The binder covered a surface of the bacterial phosphoribosylformylglycinamidine synthase subunit PurS formed by a helix, the loop leading into it, and neighbouring loop and strand residues.

Target sequence: MTFDIIVNVALKDAILDPAGQSTAKVLRNMGYPVQDVRIGKQIKLQVTAESLNDAKEKARQMAEKLLANPVMETYDIVVRES

Starting design, a helical minibinder of 88 residues: SAEEEEIRRRLTEEDFKGFLQRFKDFKEILAGLYQSLVDNAGGKKDKKFYKRLKKDFIKLFDKYISDYEKALESGSKEAMPRALIRKQ

Structure prediction before any mutation:
Amino acid sequence: MTFDIIVNVALKDAILDPAGQSTAKVLRNMGYPVQDVRIGKQIKLQVTAESLNDAKEKARQMAEKLLANPVMETYDIVVRES
Amino acid sequence: SAEEEEIRRRLTEEDFKGFLQRFKDFKEILAGLYQSLVDNAGGKKDKKFYKRLKKDFIKLFDKYISDYEKALESGSKEAMPRALIRKQ
Repeated sequence: MTFDIIVNVALKDAILDPAGQSTAKVLRNMGYPVQDVRIGKQIKLQVTAESLNDAKEKARQMAEKLLANPVMETYDIVVRES
Repeated sequence: SAEEEEIRRRLTEEDFKGFLQRFKDFKEILAGLYQSLVDNAGGKKDKKFYKRLKKDFIKLFDKYISDYEKALESGSKEAMPRALIRKQ
């Protein structure tokens, strides 16, 4: 069975996000009333797996080993059958 | 906090280098965006405004990059997490 996976990755809250801070500063200079900007990434992929639970476990392993840095980042995973 | 302690305990030089490289890559992407705003500005006043924004953005990013590179080069295990962790 084929599953669609979305992995959303962000910096841990404790980590300063200078790209977000710089973006917020520019947006405020343009006149937008932003308070805070945090920038992350969304990774979309497909896997073959035996079940939904198998696909979720594969997604978790891929996130932990490659797609996110477990020291500096958090992630969440959405999985559905294709 | 517990999150800060975990970062301090686990952070490697390789983790920090990866973060720094992705930050540099993002700088280049945004610099291109600001240049596009400059190039497509409808008038002289808007063009001057976008040039100023681009200049200020680059200056801020270069300061962060310099601080991160100094932390990496310091040889101090405490320097890298100190540079990364948000201050209250």

All structures were modelled, and each outcome reflects a predicted interface score, not a measured affinity. Each mutant was compared with the template, meaning the best design at that point.

## Mutant 1: Y64F

Binder Y64, in helix 3, lay against target L16 and P18 and hydrogen-bonded to Q21. Replacement with phenylalanine was predicted to be neutral, and the template was kept. F64 touched only target P18, suggesting that the hydroxyl and its hydrogen bond contributed little.

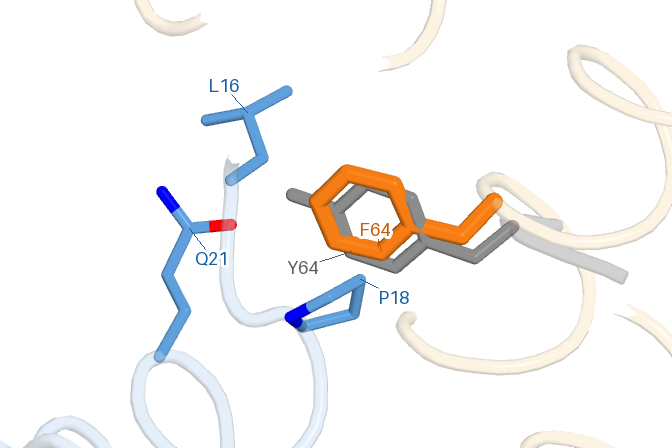
Y64F with target L16, P18 and Q21; the old side chain is gray, the new one orange and the target residues blue. Here and below, any dashes link polar atoms that lie close in one sampled model; some don't hold up in repeat predictions, and the text doesn't count them.

## Mutant 2: E3Q

In helix 1, binder E3 contacted target K12 and A14 and hydrogen-bonded to the backbone of D13 and A14. The glutamine mutant scored about the same and was not retained. Q3 reproduced all these contacts, so a negative charge appeared unnecessary.

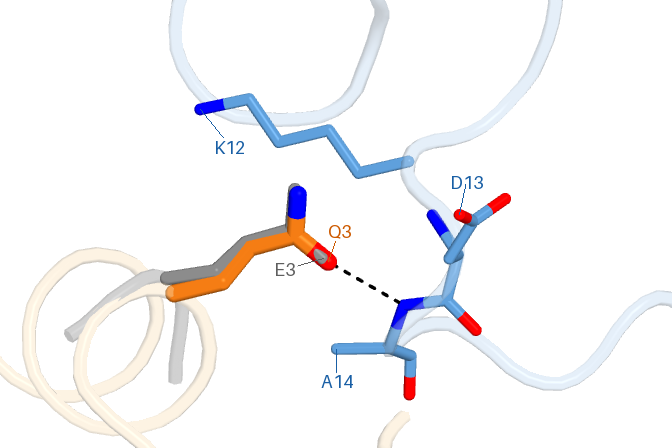
E3Q beside target K12, D13 and A14.

## Mutant 3: F19Y

This replacement added a hydroxyl to binder F19, which rested on target L11 and M72 from helix 2. It was expected neither to help nor to hurt, and the template stood. Y19 kept both contacts, reached target I15 and hydrogen-bonded to the L16 backbone. Binder R22 also gained a salt bridge to target E73, and binder L84 met target I15. The contacts did not explain the lack of benefit.

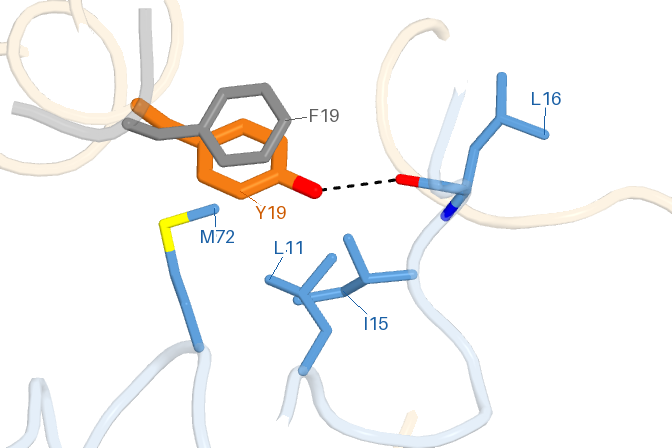
F19Y among target L11, I15, L16 and M72.

## Mutant 4: Y64R

Arginine replaced binder Y64, the ring contacting target L16, P18 and Q21. The score was essentially unchanged, so tyrosine stayed. Like phenylalanine, R64 kept only the contact with target P18, which apparently did not require an aromatic partner here.

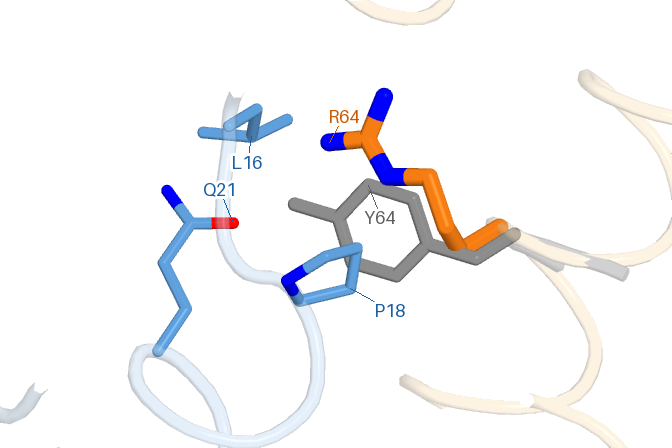
Y64R near target L16, P18 and Q21.

## Mutant 5: F23T

Binder F23, in helix 2, sat against target P18 and A19 at the start of the target helix. With threonine in its place, the design was predicted to bind far more tightly and became the template. T23 touched only target P18, but binder F19 gained target I15, and binder R22 gained target L11 and a salt bridge to D17. The hydrogen bond from binder Y64 to target Q21 disappeared. The bulky ring may have kept neighbouring side chains from settling onto the target.

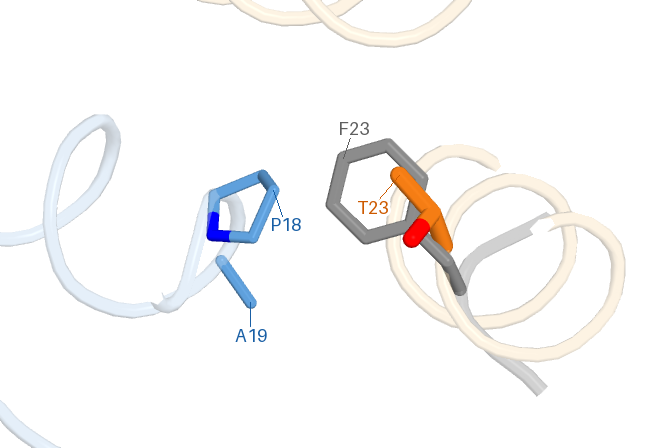
F23T facing target P18 and A19.

## Mutant 6: D56S

Binder D56, in helix 3, had no persistent contact with the target. Serine was predicted to be neutral and was not carried forward. S56 hydrogen-bonded to target K25, while binder L30 lost contact with target A19. A polar bond competing with water may have offered little net gain.

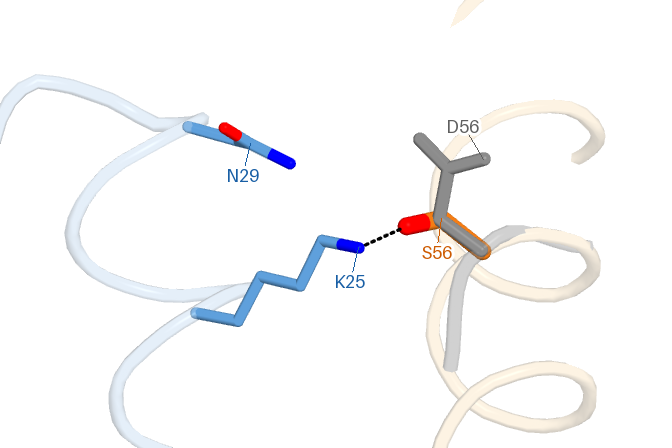
D56S with target K25 and N29.

## Mutant 7: I7P

Proline was placed in helix 1 at binder I7, which contacted target K12 and I15. This mutant was far inferior by the score and was discarded. It could not be placed reliably on the target, leaving its contacts unknown. Proline lacks a backbone amide hydrogen and probably disrupted the helix, besides removing the isoleucine's packing.

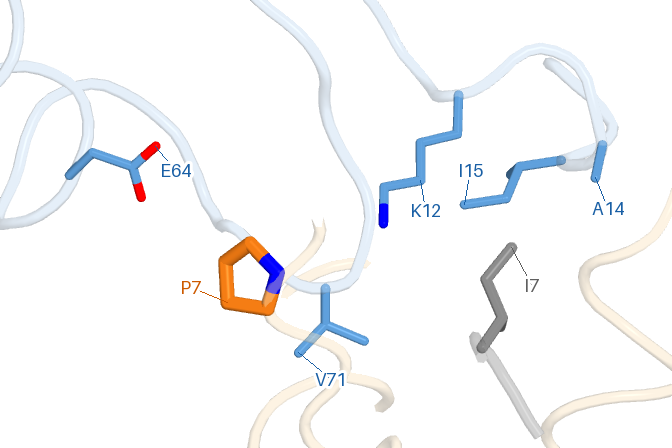
I7P laid onto the template's pose, with target K12, A14, I15, E64 and V71.

## Mutant 8: F61M

From helix 3, binder F61 contacted target P18, A19 and S22. Methionine was predicted to be beneficial and entered the template. M61 kept the same partners, while binder L60 gained target K25 and binder L30 lost target A19. A flexible nonpolar chain may have fitted these small residues better than a rigid ring.

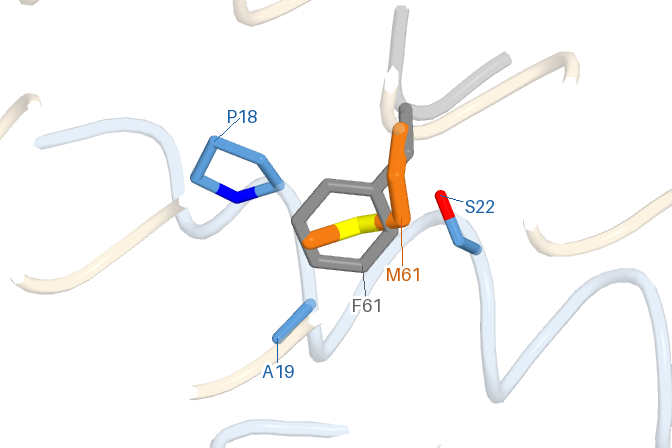
F61M against target P18, A19 and S22.

## Mutant 9: R86M

Binder R86, in the terminal loop, lay along target A14, I15 and L16, hydrogen-bonded to the D13 and A14 backbone, and formed a salt bridge with D36 near the like-charged R38. Methionine scored comparably and was not adopted. M86 preserved the packing and the main-chain bond to target A14 but lost the other polar interactions. Relief of repulsion from target R38 may have offset that loss.

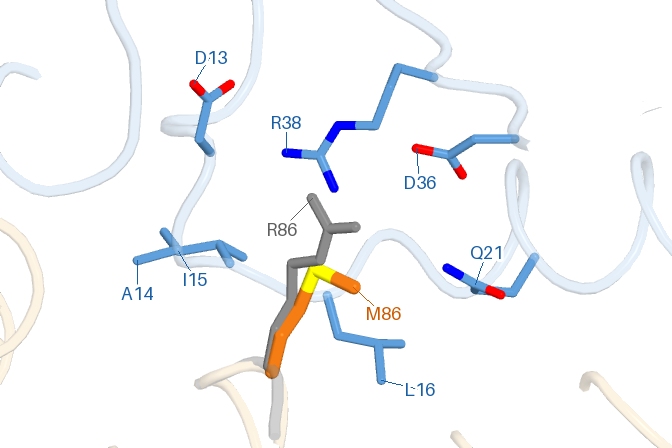
R86M with target D13, A14, I15, L16, D36 and R38.

## Mutant 10: F49M

In helix 3, binder F49 leaned on target M30. Exchanging it for methionine made no appreciable difference to predicted binding, and phenylalanine remained. M49 had no consistent partner, implying that this contact mattered little.

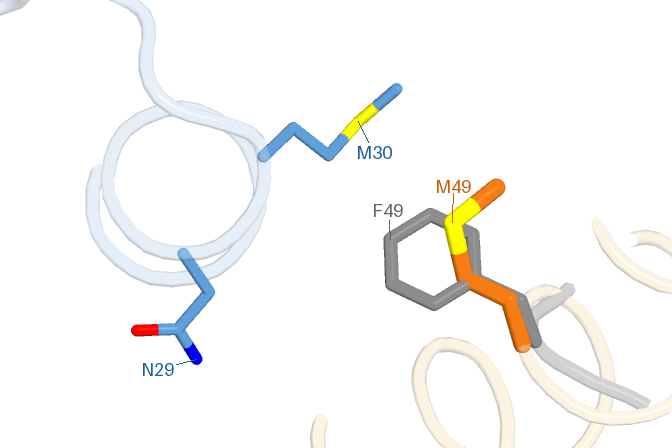
F49M near target N29 and M30.

## Mutant 11: L53R

This replacement put a charge at binder L53, a helix 3 residue touching target V26 and M30. The prediction was neutral, leaving the template unchanged. R53 retained only target V26, with which binder F57 lost contact. Packing at this end of the target helix seemed tolerant of some loss.

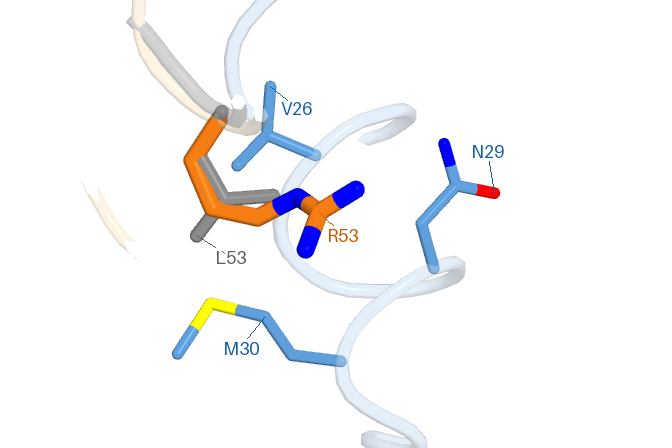
L53R beside target V26, N29 and M30.

## Mutant 12: E4Q

Binder E4, in helix 1, only grazed target A14. Glutamine was level with the template by the score and was set aside. Q4 was equally marginal, consistent with a position at the edge of the interface.

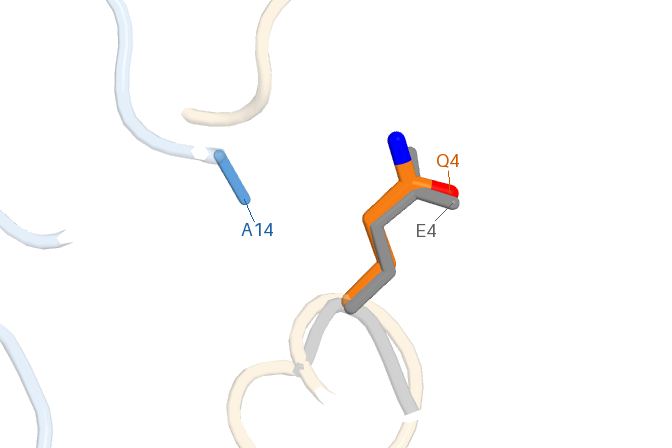
E4Q next to target A14.

## Mutant 13: F26L

Binder F26, in helix 2, spanned target A19 and I39. Leucine was expected to help and was carried forward. L26 had the same partners, so the contacts alone did not account for the gain. A smaller hydrophobic residue may simply have fitted more easily.

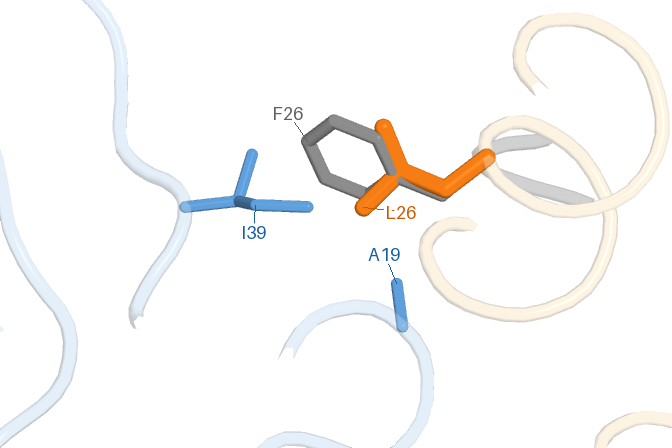
F26L with target A19 and I39.

## Mutant 14: Y34I

Further along helix 2, binder Y34 rested against target V26. The isoleucine mutant was superior by the score and became the template. I34 still touched target V26, while binder L37 gained target M30 and binder L53 shifted from target V26 to N29. Binder L60 and R86 lost target K25 and I15, respectively. The compact aliphatic side chain plausibly let helix 2 approach this nonpolar patch more closely.

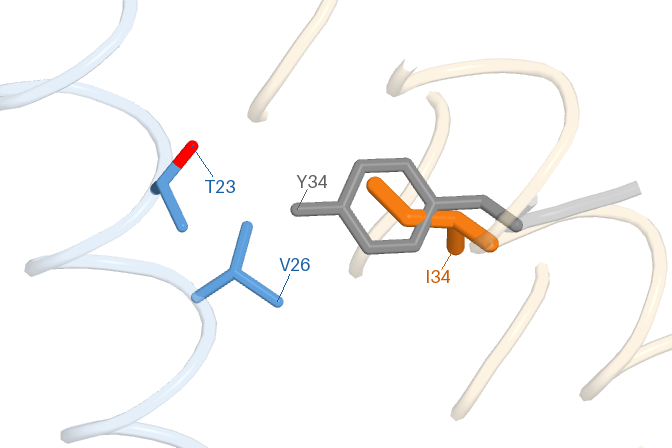
Y34I near target T23 and V26.

## Mutant 15: Y64F

In this template, binder Y64 contacted target L16 and P18 without bonding to Q21. Phenylalanine was again predicted to be neutral and was not kept. F64 held both contacts, supporting the inference that the hydroxyl was dispensable.

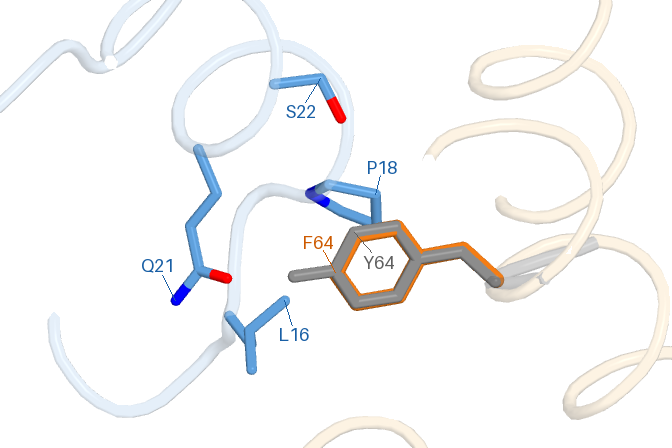
Y64F with target L16, P18, Q21 and S22.

## Mutant 16: Y68I

Binder Y68, in helix 3, abutted target P18. Isoleucine left predicted binding about the same, and tyrosine was retained. I68 scarcely reached target P18, but binder D15, Y64 and R86 gained target M72, Q21 and I15, respectively, perhaps in compensation.

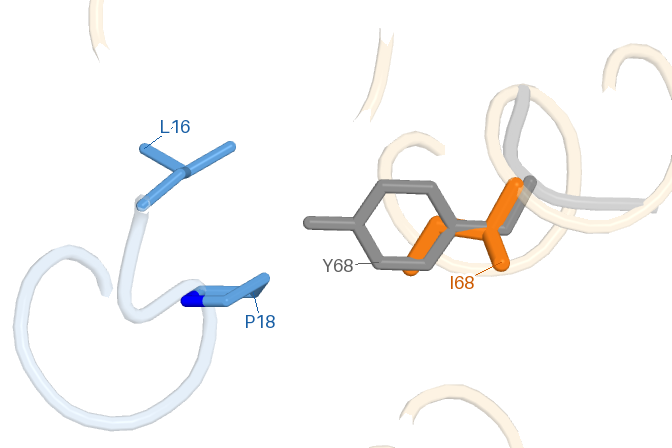
Y68I beside target L16 and P18.

## The best design and the target's preferences

The best design was mutant 14, carrying F23T+F26L+Y34I+F61M. It was far superior to the start by the score, and its interface was predicted with confidence.

Its sequence: SAEEEEIRRRLTEEDFKGFLQRTKDLKEILAGLIQSLVDNAGGKKDKKFYKRLKKDFIKLMDKYISDYEKALESGSKEAMPRALIRKQ

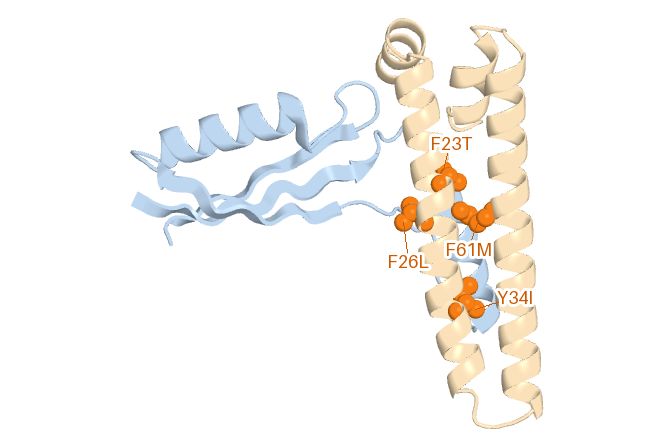
The whole final complex, with the target pale blue, the binder pale orange and side chains differing from the start as orange spheres.

The predictions favoured smaller or more flexible side chains in place of aromatic rings at four binder positions facing the target helix. Threonine at 23, against target P18, gave the largest gain. Nonpolar residues suited the others: leucine at 26 against target A19 and I39, isoleucine at 34 against target V26, and methionine at 61 against target A19 and S22. Removing a ring brought no benefit at binder positions 49, 64 or 68.

Beside that helix, binder I7, L11, F19 and L84 covered a hydrophobic patch comprising target L11, I15, V71 and M72. Binder L84 and R86 made main-chain hydrogen bonds with target L16 and A14, binder R22 paired with target D17, and binder D15 bonded to target N69, although most of these positions were never varied. Charge appeared optional at binder positions 3, 4, 56 and 86, and added hydrogen bonds at 19 and 56 did not help. Overall, the predictions favoured keeping helix 1 free of proline at binder position 7 and avoiding bulky rings at 23, 26, 34 and 61.